Designing a minibinder against a bacterial phosphoribosyltransferase

This site on a bacterial phosphoribosyltransferase is built largely from loops, with hydrophobic side chains and exposed backbone set among charged residues. A binder has to cover the greasy parts while finding partners for the polar groups it takes away from water.

Target sequence: MFSPQLSPDAILFDDRADAGRQLAQLVLKEAQSLDASYIVYALPRGGVGIGAAIAEALHCPLDILVAKKITRPQDPELAIGAVTADGQVLRSLNVRLSGWQEALERAQTKAKEQLEQFRDRPDVTASGKIAILVDDGIATGMTISVAAKALREQQPQEIWICAPVAPAELIKRLYEYGDRVLVLATPEPFFSVSRFYRSFPQVELESAIADLKKTLQT

Starting 87-residue binder: MKSYEEQLLEFLEAFSAFVRKYAGSLSDEEFLERFREFLREKLPSAEILESSLSGNYFSATLRYGGKIYHLSYFKDDGSLEILLFPE

Predicted starting complex, target first:
């Protein structure tokens, strides 16, 4: 099989709704021979609508999982870790770092604050279920990896890492954190996630809350 | 004297300056050549397992100090990440 090079303007999806429909079909195909219960965890805000499409297709709950990158004040562009709202930490360097604890606490506080914006969440856990972790694209592995680490603490049956688009070279590394990796496209050249979408507006909080509420139906 | 991870942190600080200087001014192939030279100078025991630069995204997978690191840089917002993987 020959992988053609894509142009810099390689649009793959019309919008997140289009990507979500396609990703849900891929997930359903993977799930069709399994006798399992599912729960979808979306990384907000961009992942929520895509997660809603998957949860609807599986007739399962949708929740969110918030992760934030940890940066040092002296280099705010360099992410050396990530933390979830519930305090799971992924640390890239094990050396003692000045200001690490403060940076960690700042990032975790931001994650908790974002999580609290979504007050109407399902009262279910990943324990014993296939947990589907999803974003609207994986540009880097840090936030989705710490999210998977946090899900692992709930002892799910499996963790599936799902996204419409991710860099090809990252796929093998995602298997360090998820049991299955379901990605619609691994384009080369790779751009920011937004460049693969014809329309990629900022997701309004109210829209994300609405998507989450739609899936609260049993 | 310095641990591998301390040397890696020093490299990453220098790498931030490197990408700001070169990422917008060089072709992709020239950037990758310059990155290889930069890595040999700053972290000579590191081995590049994979690297690419296309569009807005630079990445490199490095073996260093018995560990594997994934280094990412996004041109449009200037962000850098380093992610450690188990062997």
């Amino acid at each position: 099989m020959f992988s053609p090079q894509l142009s810099p303007d390689a649009i793959l999806f019309d919008d997140r709704a289009d990507a979500g429909r396609q990703l849900a079909q891929l997930v359903l195909k993977e799930a069709q021979s399994l006798d399992a219960s599912y729960i979808v965890y979306a990384l907000p805000r961009g992942g929520v609508g895509i997660g809603a499409a998957i949860a609807e297709a599986l007739h399962c709950p949708l929740d969110i999982l918030v992760a934030k990158k940890i940066t040092r004040p002296q280099d705010p562009e360099l992410a050396i870790g990530a933390v979830t709202a519930d305090g799971q930490v992924l640390r890239s360097l094990n050396v003692r770092l000045s200001g690490w604890q403060e940076a960690l606490e700042r990032a975790q506080t931001k994650a908790k604050e974002q999580l609290e914006q979504f007050r109407d969440r399902p009262d279910v856990t990943a324990s014993g279920k296939i947990a589907i972790l999803v974003d609207d694209g994986i540009a880097t592995g840090m936030t989705i990896s710490v999210a998977a680490k946090a899900l692992r603490e709930q002892q799910p049956q499996e963790i599936w890492i799902c996204a419409p688009v991710a860099p090809a070279e990252l796929i093998k590394r995602l298997y360090e954190y998820g049991d299955r990796v379901l990605v619609l496209a691994t384009p080369e050249p790779f751009f920011s996630v937004s460049r693969f979408y014809r329309s990629f507006p900022q997701v309004e909080l109210e829209s994300a809350i609405a998507d989450l509420k739609k899936t609260l139906q049993t | 004297m310095k641990s591998y991870e301390e040397q890696l942190l020093e490299f990453l600080e220098a790498f931030s300056a490197f990408v700001r200087k070169y990422a917008g001014s060089l072709s992709d192939e020239e950037f990758l050549e310059r990155f290889r030279e930069f890595l040999r100078e700053k972290l000579p025991s590191a081995e590049i397992l994979e690297s690419s630069l296309s569009g807005n995204y630079f990445s490199a997978t490095l073996r260093y100090g018995g560990k594997i690191y994934h280094l990412s840089y996004f041109k449009d917002d200037g962000s850098l990440e380093i992610l450690l993987f188990p062997e």

Nothing here is measured; all structures and binding outcomes are computational predictions. Residues belong to the binder unless marked as the target's.

1. Ile82 goes to Val and Pro86 to Glu. Ile82, on strand 4, pairs with the backbone of target Ala79 and touches target Ile80; Pro86 rests on target Glu176. The change is predicted to be about neutral, so the starting design stays. Val82 keeps the pairing and packs against target Ser92 instead, while Glu86 only grazes target Glu176.

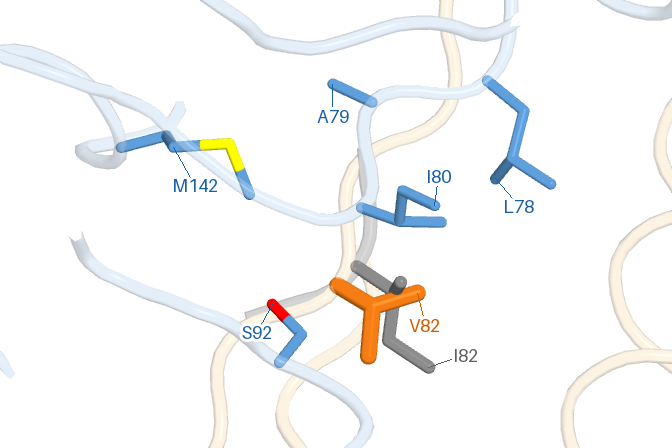
Ile82 to Val near target Ala79, Ile80 and Ser92, with the old side chain gray, the new orange and the target blue. The close-ups each come from a single predicted structure, whose polar contacts are dashed; the description keeps to bonds found in a majority of the models.

2. Glu5, on helix 1 against target Asn94, goes to Val. The modelled binder is looser than the running best. Valine contacts target Leu93 and Val95 instead, suggesting that hydrophobic contact here does not replace a polar partner for the asparagine.

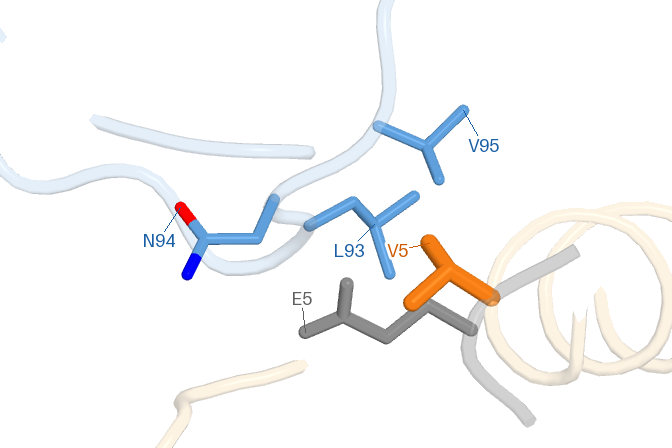
Glu5 to Val beside target Leu93, Asn94 and Val95.

3. On strand 3, Ile68 goes to Val and His70 to Phe. Ile68 skims target Arg173, and His70 has no lasting contact. Introducing the pair is predicted to raise binding, making this the running best. Val68 makes no stable contact, but Phe70 lies against target Leu170 and Arg173, probably covering the leucine and the arginine's aliphatic stem. Glu50 also gains a salt bridge to target Lys172.

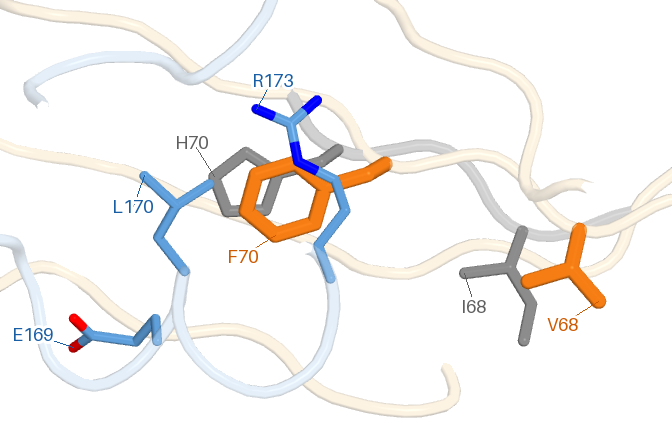
His70 to Phe and Ile68 to Val, with target Glu169, Leu170 and Arg173.

4. Ser54, on strand 1 and brushing target Glu169 and Glu188 through Phe190, goes to Asn. The swap computes as affinity-neutral and is not kept. Asn54 settles on target Pro189, a gain perhaps offset by Asn56 losing its backbone hydrogen bond to target Phe190.

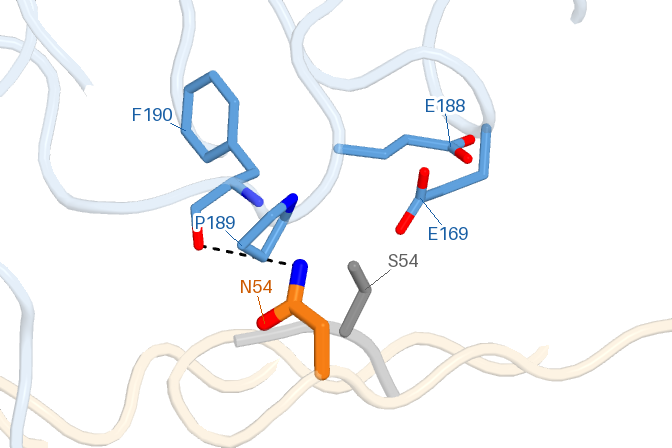
Ser54 to Asn near target Glu188, Pro189 and Phe190.

5. Leu12 goes to Phe and Phe74 to Asp. Leu12, on helix 1, touches target Leu78; Phe74, on strand 3, covers target Phe190, Phe191 and Ser192. The prediction is a worse binder. Phe12 moves to target Leu93, and Asp74 hydrogen-bonds to target Ser92's distant counterpart in the aromatic loop, target Ser192, but leaves both rings. Either the added bulk or the new charge could be responsible.

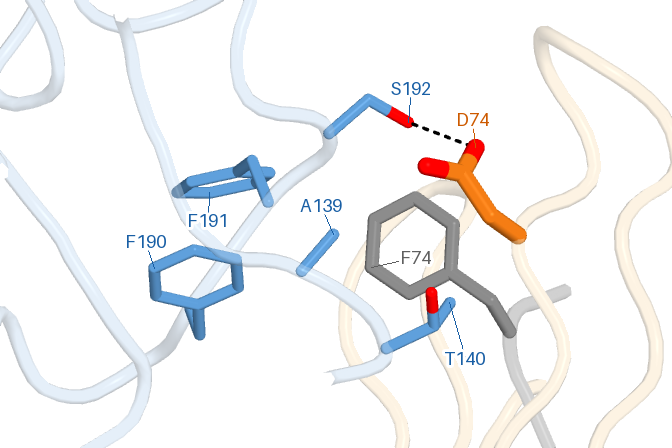
Phe74 to Asp near target Phe190, Phe191 and Ser192.

6. Phe70, lying on target Leu170 and Arg173, goes back to His. Binding is expected to be looser than in the running best. Histidine hardly reaches either residue. Because Val68 remains, this isolates the value of Phe70, whose less polar ring probably suits the patch better.

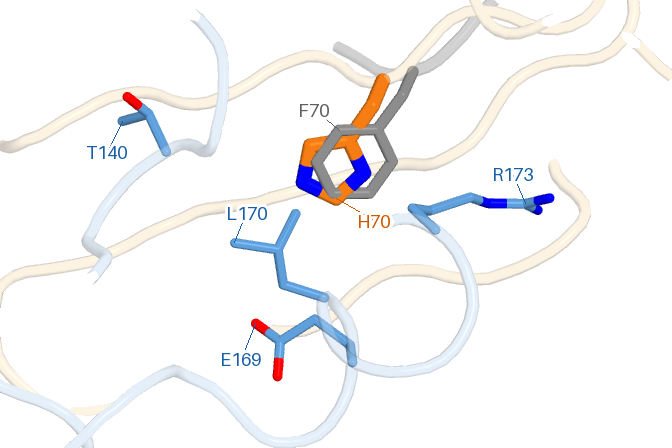
Phe70 to His beside target Glu169, Leu170 and Arg173.

7. Glu5 goes to Asp and Ser79 to Ile. Glu5 hydrogen-bonds to the backbone of target Asn94; Ser79, in a loop, grazes target Lys69, Glu77 and Thr140. The swaps are predicted to raise binding, and both carry forward. Asp5 keeps the hydrogen bond, while Ile79 packs against target Lys69 and Glu77, presumably along their methylenes. That packing may explain the gain, though neither swap is tested alone.

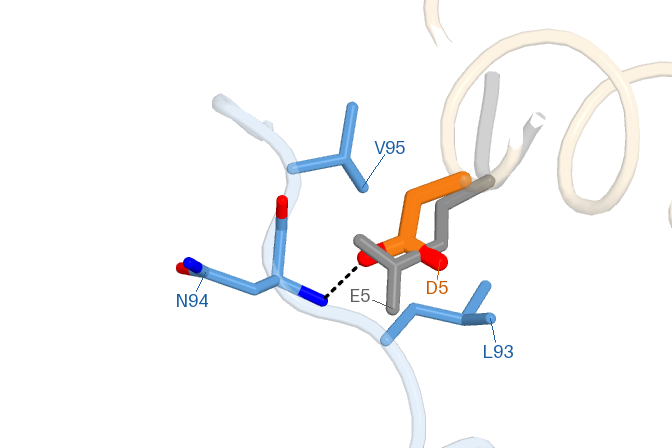
Glu5 to Asp beside target Leu93, Asn94 and Val95.

8. On helix 1, Leu12 goes to Tyr and Arg20 to Pro. Leu12 contacts target Leu78, and Arg20 forms a salt bridge with target Glu77. The pair is modelled as affinity-reducing. Tyr12 hydrogen-bonds to the backbone of target Ala79, but Ile82 loses its own bond there. Pro20 gives up the salt bridge and may distort the helix.

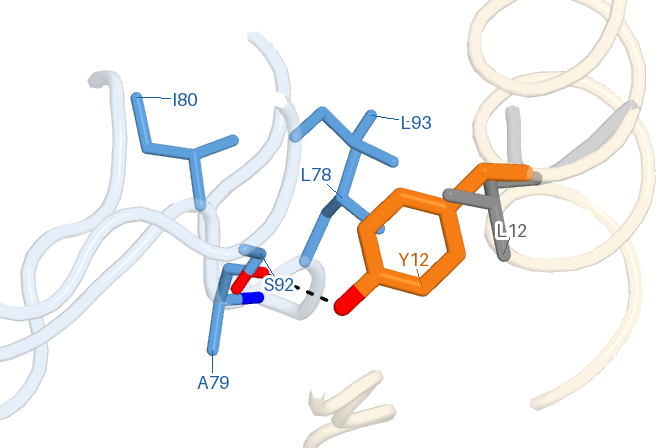
Leu12 to Tyr near target Leu78, Ala79 and Leu93.

9. Leu12, against target Leu78, goes to Lys, and Phe74, against target Ala139 and Phe190 through Ser192, goes to His. The prediction is a far worse binder. Lys12 reaches target Leu93 and the backbone of target Ser92, while His74 touches only target Ala139 and Thr140. Burying a charge among leucines is a plausible cost, and several polar contacts elsewhere also disappear.

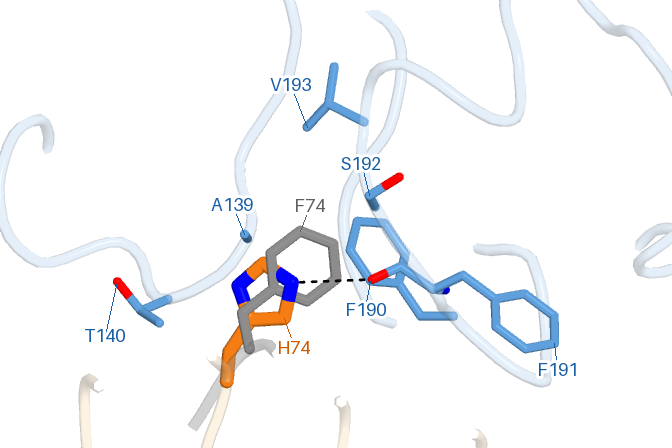
Phe74 to His near target Ala139, Thr140 and Phe191.

10. Leu84, on strand 4, goes to Trp. Its backbone hydrogen-bonds to target Ser92 and Tyr177. The computed binder is looser than the running best. Trp84 still touches target Ser92, but both bonds go, as does the pairing of Ile82 with target Ala79. The large ring probably unseats the strand.

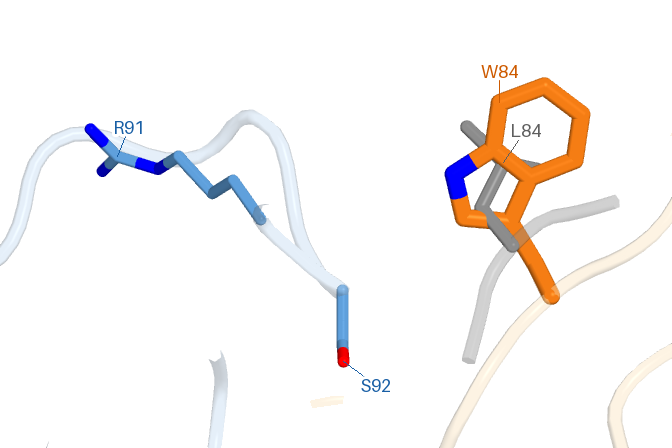
Leu84 to Trp beside target Arg91 and Ser92.

11. Phe74, against target Ala139 and Phe190 through Ser192, goes to Gln. This is predicted to leave binding about intact, and Phe74 stays. Gln74 makes only glancing contacts, while Ser54 and Tyr57 pick up target Phe191 and Ala139, respectively. The ring thus seems dispensable, casting suspicion on the Leu12 swaps in variants 5 and 9, although Asp and His may carry their own costs.

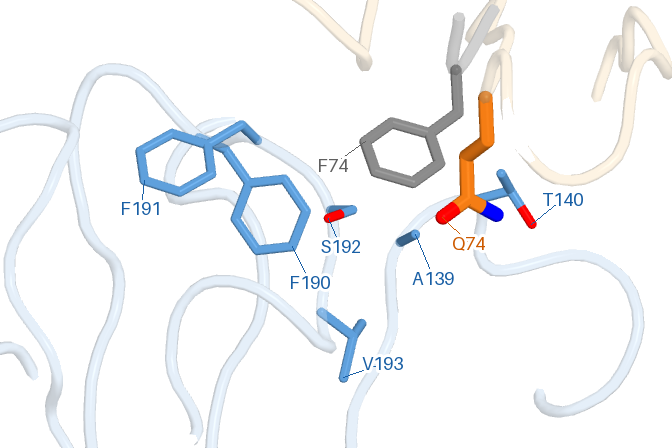
Phe74 to Gln near target Ala139, Thr140 and Ser192.

12. Leu53, on strand 1 with no persistent target contact, goes to Val. The swap computes as affinity-enhancing and joins the running best. Val53 also stays off the target. Elsewhere, Leu12 gains target Leu93 and Ser72 gains target Thr140, while packing on target Lys69 diminishes. The contacts offer no clear explanation; valine's preference for strands may help.

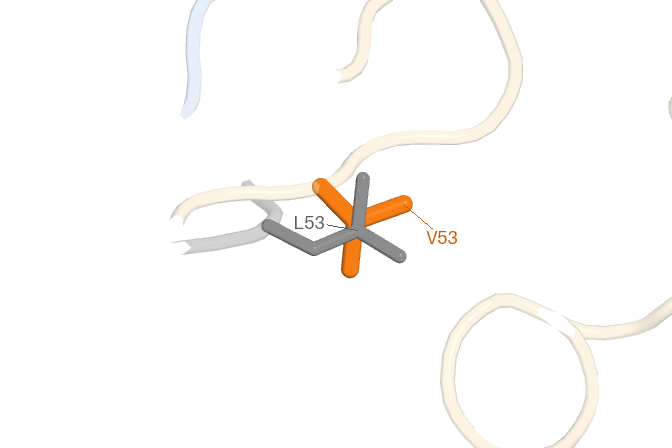
Leu53 to Val, with no target residue near enough to draw.

13. Ser16 goes to Asn and Leu83 to Met. Ser16, on helix 1, skims target Asp75, Glu77 and Leu78; Leu83, on strand 4, sits against target Gly141, Ser145 and Tyr177. A worse binder is predicted. Asn16 hydrogen-bonds to target Glu77, but Met83 trades target Ser145 and Tyr177 for target Met142, perhaps fitting less well than branched leucine.

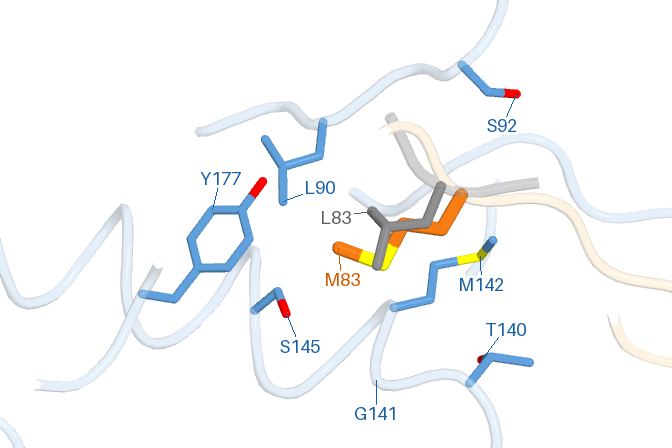
Leu83 to Met among target Gly141, Met142, Ser145 and Tyr177.

14. Glu13 goes to Lys and Glu81 to Leu. Glu13, on helix 1, pairs with target Arg72. Glu81, on strand 4, bridges to target Lys69 and hydrogen-bonds to target Thr140 and the backbone of target Gly141 and Met142. The modelled binder is far looser than the running best. Lys13 loses contact, Leu81 offers only packing, and the pose shifts. Removing two well-partnered carboxylates probably explains it, though their shares cannot be separated.

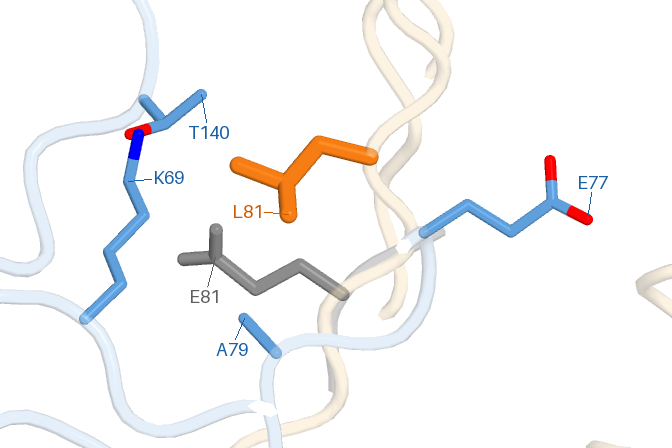
Glu81 to Leu near target Lys69, Ala79 and Thr140, with the old binder laid onto the new pose.

15. Arg20, paired with target Glu77, goes to Lys, and Leu83, against target Gly141, Ser145 and Tyr177, goes to Glu. Introducing both is expected to lower binding. Lys20 keeps contact but loses the salt bridge. Glu83 forms one with target Arg173, apparently too little to repay that loss and the leucine's packing.

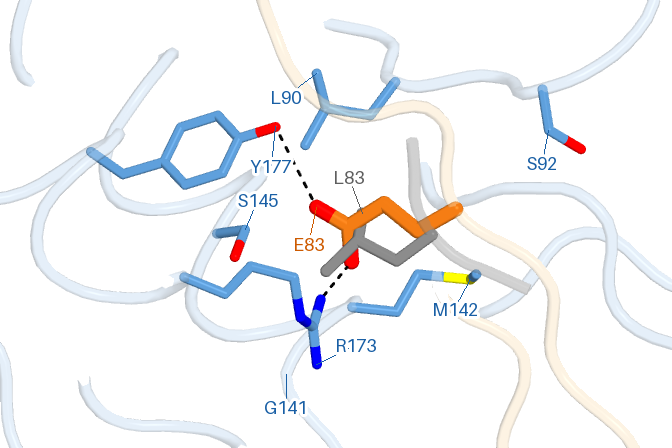
Leu83 to Glu near target Met142, Arg173 and Tyr177.

16. Ser52, on strand 1 and grazing target Glu169, goes to Tyr, and Phe70, on target Glu169 and Leu170, goes to Val. The pair is predicted to be affinity-reducing. Tyr52 hydrogen-bonds to target Glu188, but Val70 touches only target Arg173, and Ser54, Tyr57 and Ser59 lose hydrogen bonds. Uncovering target Leu170 may contribute, as with His70.

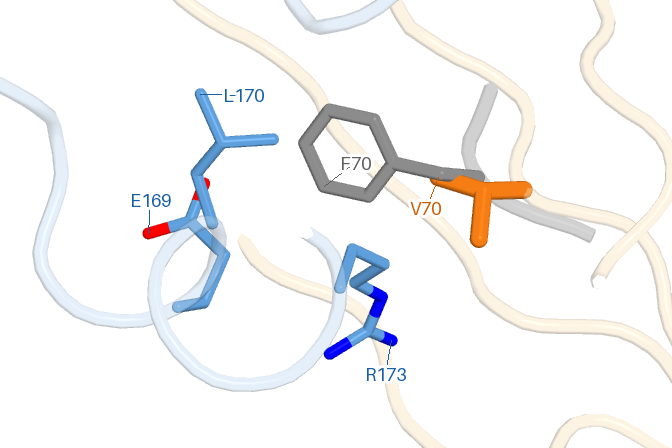
Phe70 to Val beside target Glu169, Leu170 and Arg173.

The best design is variant 12, carrying Glu5 to Asp, Leu53 to Val, Ile68 to Val, His70 to Phe and Ser79 to Ile. It is predicted to bind far better than the start, with a confidently modelled interface.

Final sequence: MKSYDEQLLEFLEAFSAFVRKYAGSLSDEEFLERFREFLREKLPSAEILESSVSGNYFSATLRYGGKVYFLSYFKDDGILEILLFPE

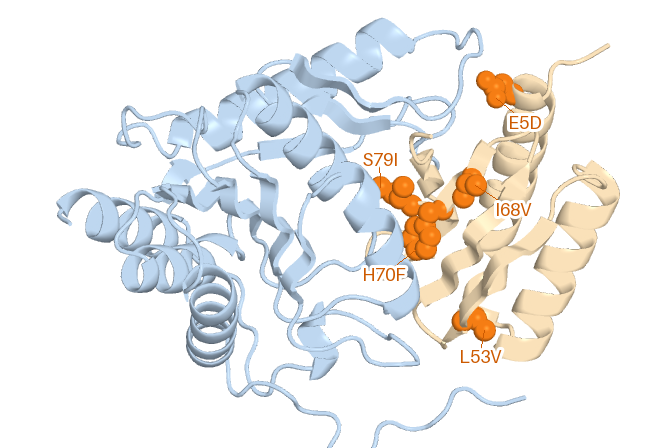
The final complex, with the target pale blue, the binder pale orange and the changed side chains as orange spheres.

The predictions favor a binder whose Leu80 through Leu84 segment hydrogen-bonds through its backbone to target Glu77, Ala79 and Ser92, with an acid at 81 for target Lys69 and Thr140 through Met142, and leucines at 83 and 84. They favor a nonpolar ring at 70 over target Leu170 and valine at 53, while 74 accepts Phe or Gln. On helix 1 they favor an acid at 5 and, on evidence from paired swaps only, leucine at 12, with Glu13 and Arg20 meeting opposite charges. Support for Ile79, Glu81 and Leu83 likewise comes from paired swaps. They disfavor bulk at 84 and probably charge at 12 or 83, and a new hydrogen bond or salt bridge is no sure gain when established contacts are lost.